# Shaping a minibinder against an actinomycete carrier domain

The target is a carrier domain-containing protein from Actinomycetes, and the sequence used here may be a single domain of it.

Target sequence: MTVSELHHDLAGLVVEASDGQISAADALAEPESLGLLGLTSLGYVRLIQAVEHRYGVVVEPDDDVSGLDTVPALADYLHSRGV

The site spans helices and connecting loops, mixing hydrophobic side chains with several acidic ones. Facing it is a helical minibinder of 94 residues.

Starting binder sequence: SEEKVKENIKELEEGKKKFLELAEKFEKSKKPKDKLELKKFHAFMQLSIAVYLAAHIRVLIAEGKEGEIEKVSKDYLDFGKNLQNILEEILKNN

The binder's second helix makes most of the starting contacts, reaching from target E32 and G35, across target S41 and Y44, to target P61 and V65. All structures here are predicted, and all effects on binding are computed from them rather than measured. Each candidate is built on the best design so far, called the template, and compared with it.

## Around target S41 and V45

Problem: Binder Q46, on helix 2, lies against target T40, S41 and Y44 and hydrogen-bonds to both the side chain and backbone of that serine. Binder Q84, on helix 3, only grazes target T40. Does Q46→T + Q84→T improve binding to the target?

Solution: No, predicted binding is worse. Binder T46 keeps the same neighbours but bonds to target S41 only through backbone, while binder T84 makes no lasting contact. A short, β-branched residue may suit this helical position poorly, though either substitution could be responsible.

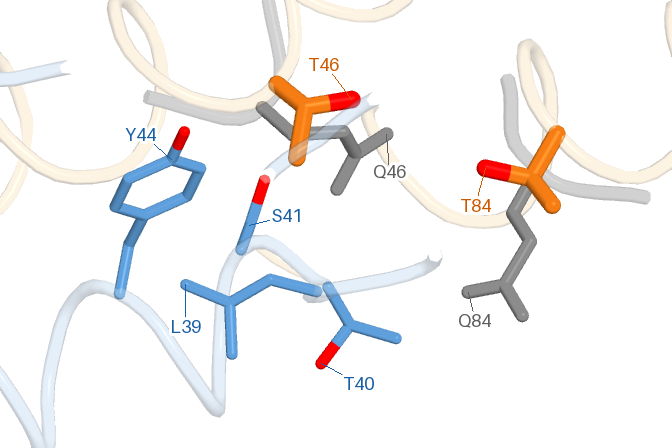
Q46→T + Q84→T near target T40, S41 and Y44, with old side chains in gray, new ones in orange and target residues in blue. Each close-up shows one of several predicted models, with close polar atoms joined by dashes; the text goes by what most predictions agree on, which may be fewer bonds.

Problem: Binder L53, on helix 2, just brushes target V45. Gain, loss or no change from L53→K?

Solution: A large predicted loss. The binder can no longer be placed on the target with confidence. So faint a contact hardly explains this; perhaps the leucine supports the binder's own fold, or a charge is costly beside a hydrophobic surface.

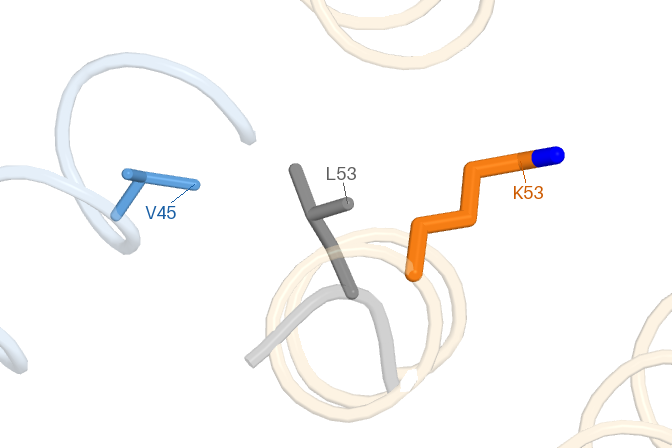
L53→K near target V45, with the candidate laid onto the template's pose.

## Target Y44, V65 and their neighbours

Problem: Binder F44, on helix 2, rests on target V65. Is the interaction likely to be reinforced by F44→R?

Solution: Yes, it is predicted to be reinforced, and this candidate becomes the template. Binder R44 lies against target S66. Binder L36 and K39 now reach target L36, and binder L47 reaches target I48, although binder Q46 loses its hydrogen bonds and binder A43 leaves target G35. A positive side chain plausibly suits this acidic neighbourhood, but the arginine forms no salt bridge in this model.

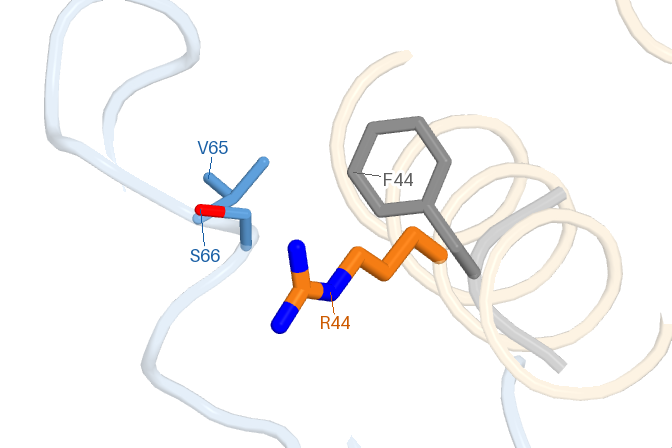
F44→R beside target V65 and S66.

Problem: On helix 2, binder L47 nestles among target Y44, I48, S66, L68 and D69, while binder Y52 touches target P61. Does L47→Q + Y52→L improve binding?

Solution: No, predicted binding is far worse. Binder Q47 retains only target Y44 and D69, whereas binder L52 still meets the proline. Putting a polar amide into a largely hydrophobic pocket is the likelier cause, though the pairing leaves this unproven.

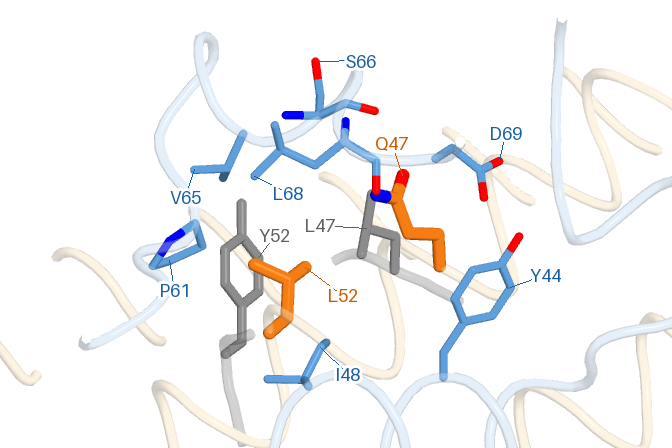
L47→Q + Y52→L with target Y44, I48, P61, L68 and D69.

Problem: In the current template, binder Q46 touches target S41 and Y44 without hydrogen bonds. Gain, loss or no change from Q46→E?

Solution: A computed loss. Binder E46 does form hydrogen bonds to target S41, but binder A50 loses target I48 and binder V51 loses target V65. The new bonds may not repay the cost of partly burying a negative charge against an acidic protein.

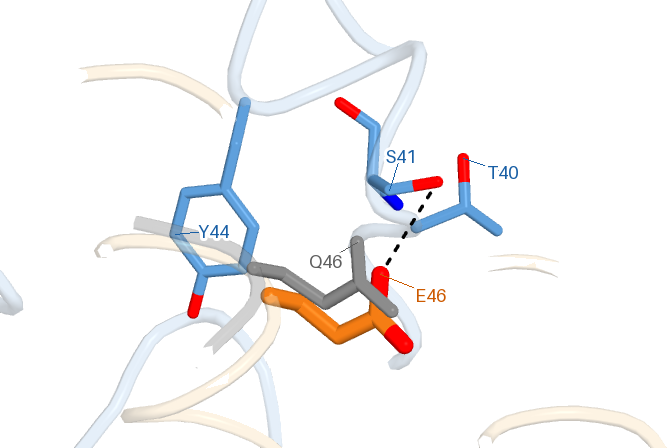
Q46→E beside target T40, S41 and Y44.

## The target's P61 loop and the adjoining helices

Problem: Binder R58, on helix 2, forms a salt bridge with target E52, touches target V58 and hydrogen-bonds to the backbone of target V59. Is R58→F likely to reinforce the interaction?

Solution: No, the prediction leaves it about as it is, so the arginine stays. The binder shifts its pose, and the phenylalanine settles on target P61, while binder Q46 gains target T40 and a bond to the backbone of target S41. These contacts may offset the lost polar ones.

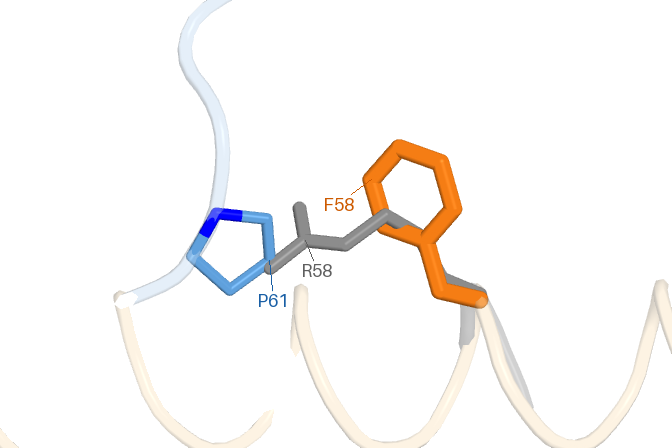
R58→F near target P61, with the old binder laid onto the new pose.

Problem: Binder L47 occupies the pocket by target Y44, I48 and L68, while binder A54, further along helix 2, scarcely reaches target E52. Does L47→F + A54→F improve binding?

Solution: No, it is roughly neutral in the prediction. Binder F47 stays in the pocket, trading target I48 for V65, and binder F54 covers target V45, I48 and Q49. Meanwhile, binder L36, K39 and R44 lose contacts. The rings seem to fit, but gains and losses may cancel.

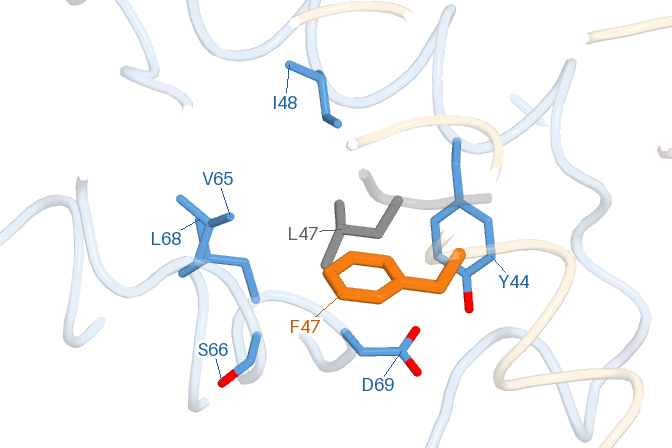
L47→F among target Y44, I48, V65, S66, L68 and D69.

Problem: Binder R44 touches target S66, and binder L77, on helix 3, touches target V45. Gain, loss or no change from R44→N + L77→I?

Solution: A predicted loss. Binder N44 finds no stable partner, while binder I77 sits against target S41 and L42. Giving up the helpful arginine is a reasonable explanation, but the isoleucine's share cannot be separated out.

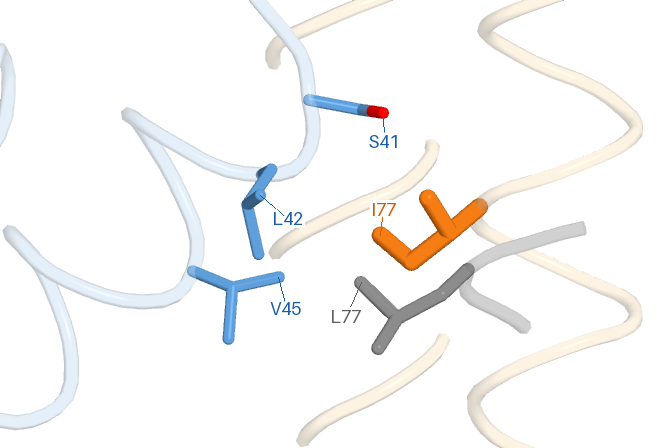
L77→I near target S41, L42 and V45.

Problem: On helix 2, binder K40 forms a salt bridge with target E32 and leans on target L36. Binder V51 contacts target I48, V59, P61 and V65. Is the interaction likely to be reinforced by K40→R + V51→S?

Solution: No, it is expected to stay much the same. Binder R40 preserves the salt bridge. Binder S51 keeps target V65 and hydrogen-bonds to the backbone of target P61, which may compensate for its reduced hydrophobic contact.

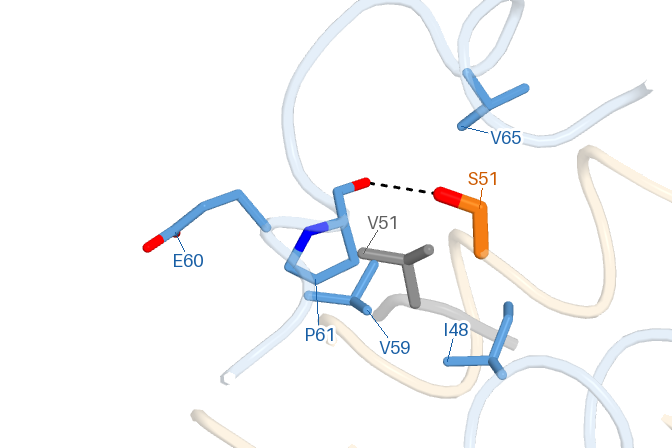
V51→S with target I48, V59, P61 and V65.

Problem: Binder N8, on helix 1, makes only glancing contact with target P61, as binder A54 does with target E52. Does N8→M + A54→L improve binding?

Solution: Yes, predicted binding improves, and both substitutions join R44 in the template. Binder M8 rests on target P61, and binder L54 meets target I48 and Q49. In this model, binder Q46 again bonds to target S41, and binder R44 forms a salt bridge with target D69. Extra hydrophobic coverage probably helps, though this candidate alone cannot say which substitution matters.

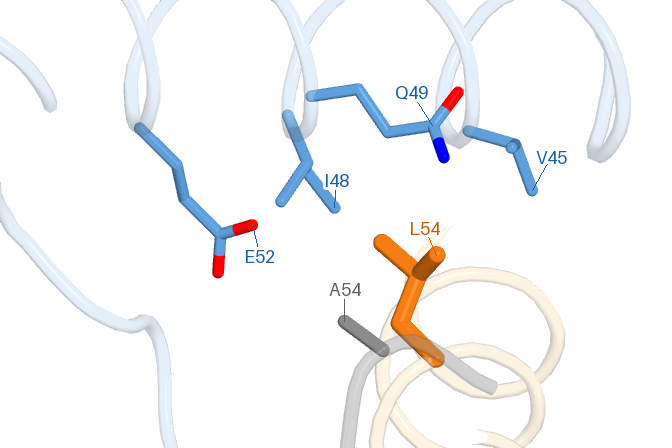
A54→L beside target V45, I48, Q49 and E52.

## The pocket by target L68

Problem: Binder L47 now sits against target Y44, V65, L68 and D69. Gain, loss or no change from L47→M?

Solution: A modelled loss. Methionine keeps all those neighbours and adds target I48, while binder Q46 loses target T40. The contacts offer no clear explanation; a more flexible side chain may cost more to hold in place.

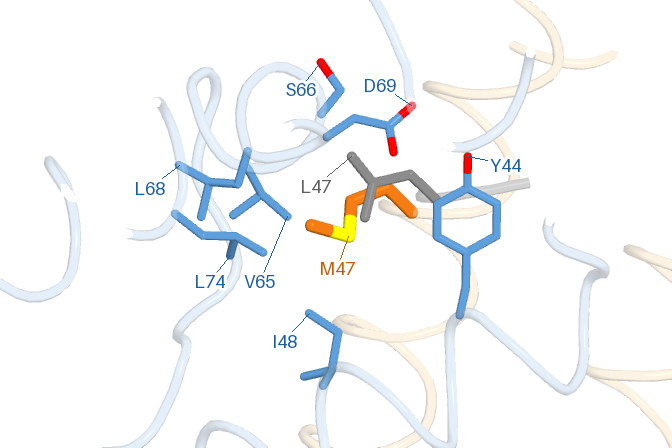
L47→M among target Y44, I48, V65, L68 and D69.

Problem: Binder K40 pairs with target E32 and touches target L36, while binder V51 meets target V59, P61 and V65. Is K40→T + V51→W likely to reinforce the interaction?

Solution: No, it is predicted to be undermined. Binder T40 loses the salt bridge, although binder R44 picks up target E32. Binder W51 reaches target I48 and L68 and bonds to the backbone of target V65, but binder M8 and Y52 part from target P61. Crowding by the large ring, removal of the lysine, or both could be to blame.

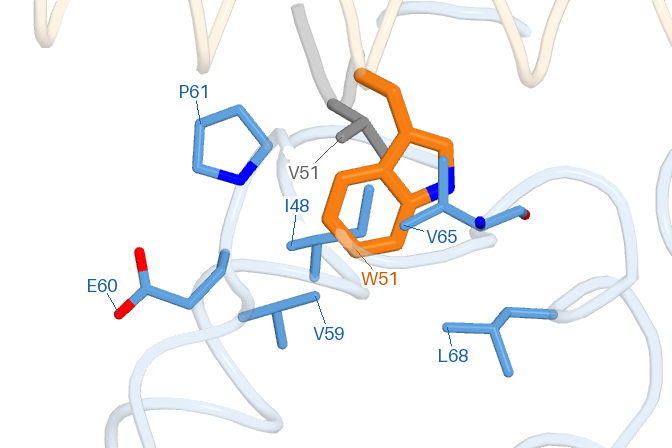
V51→W with target I48, V59, P61, V65 and L68.

## From target G35 to Y44

Problem: Binder R44 touches target S66 and pairs with target D69. Binder Q46 lies against target T40, S41 and Y44, hydrogen-bonding to the serine. Does R44→Y + Q46→V improve binding?

Solution: No, computed binding is worse. The new tyrosine rests on target V65, without the salt bridge. Binder V46 keeps its neighbours but retains only a backbone hydrogen bond. Both arginine removal and β-branching at binder position 46 appeared in earlier losses, yet neither has been isolated on this template.

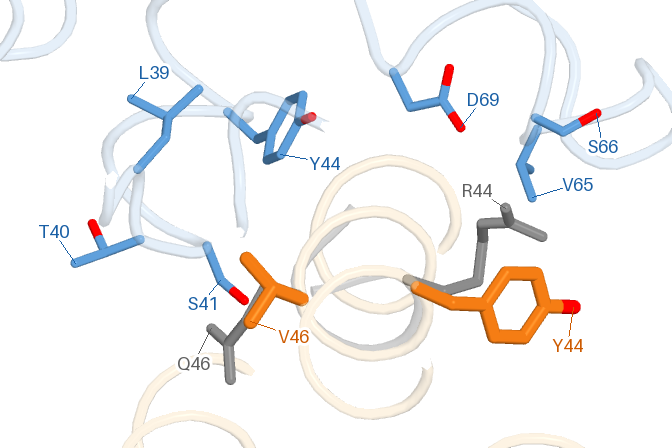
R44→Y + Q46→V with target T40, S41, Y44, V65, S66 and D69.

Problem: Binder A43, on helix 2, sits against target G35. Gain, loss or no change from A43→E?

Solution: A large predicted loss. The glutamate still touches the glycine, but binder K40 loses target L36, and binder Q46 loses target T40 and its bond to the backbone of target S41. This close approach probably leaves little room for a longer side chain, especially a negative one facing an acidic target.

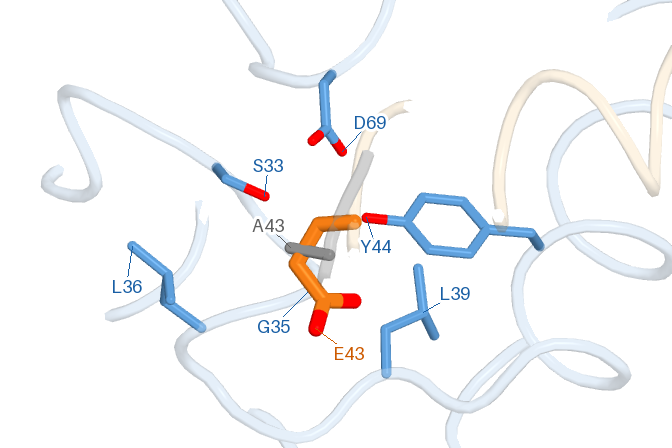
A43→E near target G35, L36, L39, Y44 and D69.

Problem: The template's Q46 still touches target T40, S41 and Y44, with hydrogen bonds to the serine. Is the interaction likely to be reinforced by Q46→F?

Solution: No, it is predicted to remain about the same. The ring covers the same target residues without hydrogen bonds, so those bonds appear dispensable when a broad, uncharged surface replaces them. This fits the idea that shape and charge counted against threonine, valine and glutamate here.

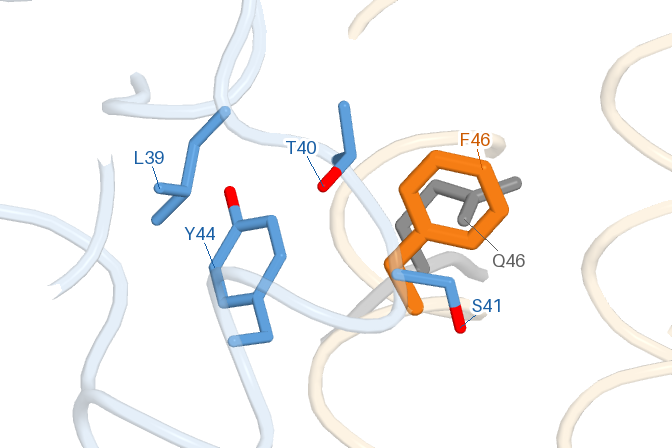
Q46→F beside target T40, S41 and Y44.

## The edges of the interface

Problem: Binder L54 lies against target I48 and Q49. Does L54→Y improve binding?

Solution: No, it makes predicted binding worse. Tyrosine adds target V45 and a hydrogen bond to the backbone of target Q49. However, binder V51, Y52 and R58 lose their respective contacts with target V59, P61 and V58. The bulky ring may gain its local contacts by easing the helix away from that loop.

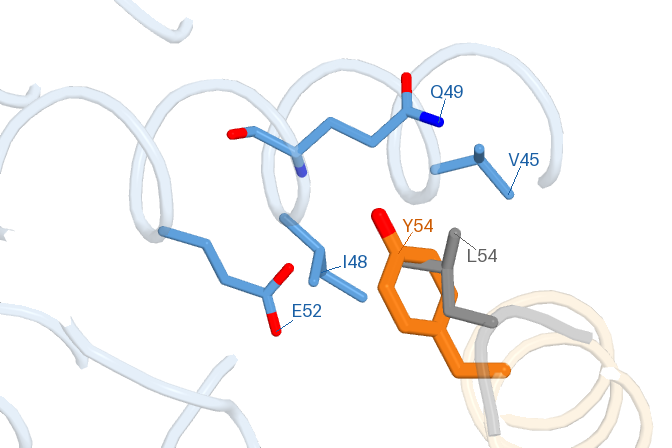
L54→Y beside target V45, I48, Q49 and E52.

Problem: Take the same binder L54, resting on target I48 and Q49. Gain, loss or no change from L54→A?

Solution: Essentially no computed change, and the template keeps leucine. Alanine only skims target E52, while binder L47 picks up target I48 and binder L36 and K39 regain target L36. The leucine thus seems dispensable, which points toward binder M8 as a source of the earlier paired gain.

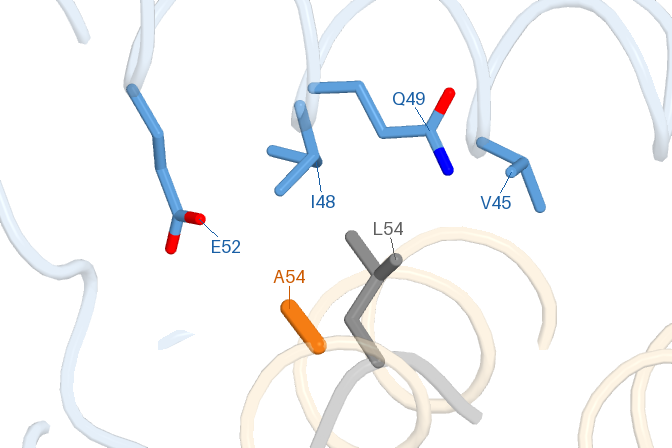
L54→A beside target V45, I48, Q49 and E52.

Problem: Binder K4, on helix 1, touches target P61 and forms a salt bridge with target D62. Binder A55, on helix 2, meets the same proline. Is K4→G + A55→V likely to reinforce the interaction?

Solution: No, the modelled interaction is left about as it is. Binder G4 has no persistent contact, and binder V55 stays on target P61 while binder M8 and Y52 leave it. The salt bridge may contribute little, or valine may compensate. Even the methionine's contact appears replaceable.

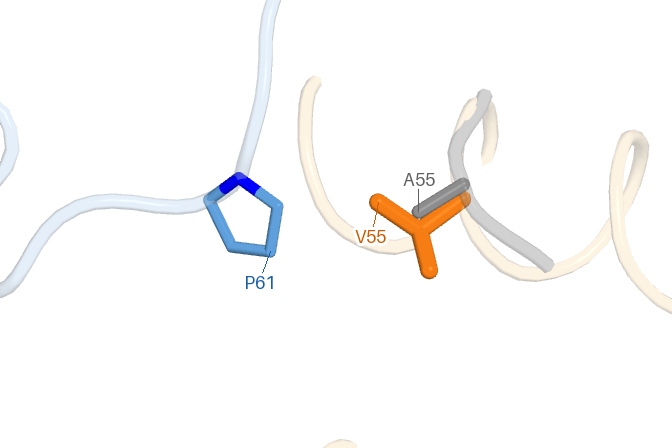
A55→V beside target P61.

Problem: Binder L77 reaches from helix 3 to target S41 and L42. Does L77→K improve binding?

Solution: No, binding is predicted to worsen. Lysine makes no sustained contact, and nearby binder Q46 and I49 lose contacts around target T40 and S41. A hydrophobic residue here probably both covers target L42 and steadies the neighbouring helix.

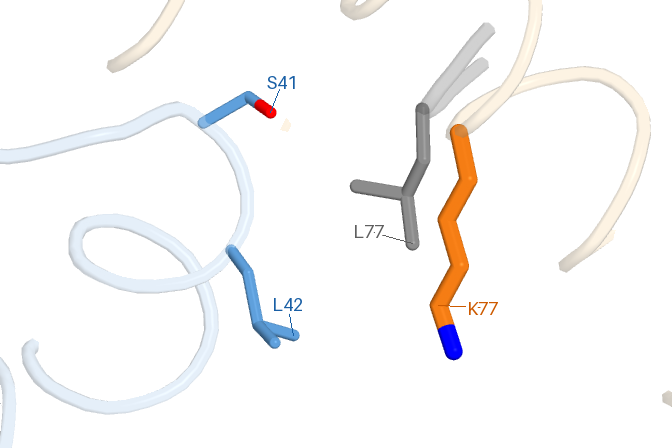
L77→K near target S41 and L42.

## The interface as a whole

The best design carries N8→M + F44→R + A54→L. Its predicted binding is far better than that of the starting design, and its interface is modelled with confidence.

Final binder sequence: SEEKVKEMIKELEEGKKKFLELAEKFEKSKKPKDKLELKKFHARMQLSIAVYLLAHIRVLIAEGKEGEIEKVSKDYLDFGKNLQNILEEILKNN

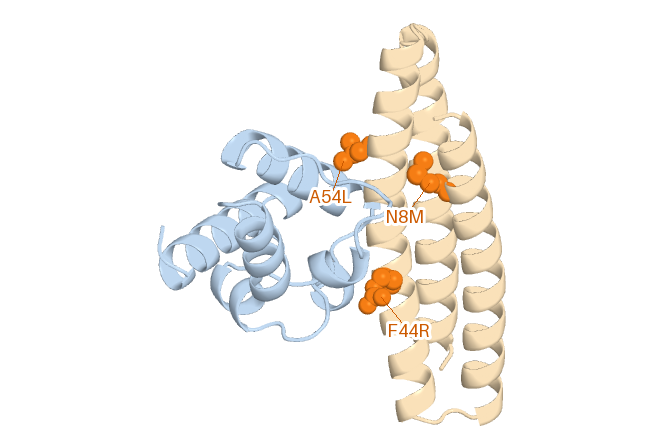
The final complex, with the target in pale blue, the binder in pale orange and the side chains from N8→M + F44→R + A54→L as orange spheres.

What does this target want from a binder? The predictions favor an interface carried by helix 2, with a snug hydrophobic centre. That means leucine at binder position 47, against target Y44, V65 and L68, and a small alanine at binder position 43, facing target G35. Binder position 46 does well with glutamine or phenylalanine, and position 51 with a compact residue such as valine. Leucines at binder positions 53 and 77 appear to support this centre.

Around it, the predictions favor arginine at binder position 44, near target D69, and are consistent with keeping a positive residue at binder position 40, opposite target E32. Binder M8 and L54 help as a pair, although alanine serves about as well at position 54. Binder positions 4, 55 and 58 tolerate the alternatives tried.

The clearest things to avoid in the binder are glutamate at 43 and lysine at 53, followed by glutamate at 46, lysine at 77, methionine at 47 and tyrosine at 54. Paired substitutions also cast suspicion on glutamine at 47, β-branched residues at 46 and tryptophan at 51. Several candidates add a contact or hydrogen bond and still lose predicted binding, so judge each substitution by what happens across the whole interface.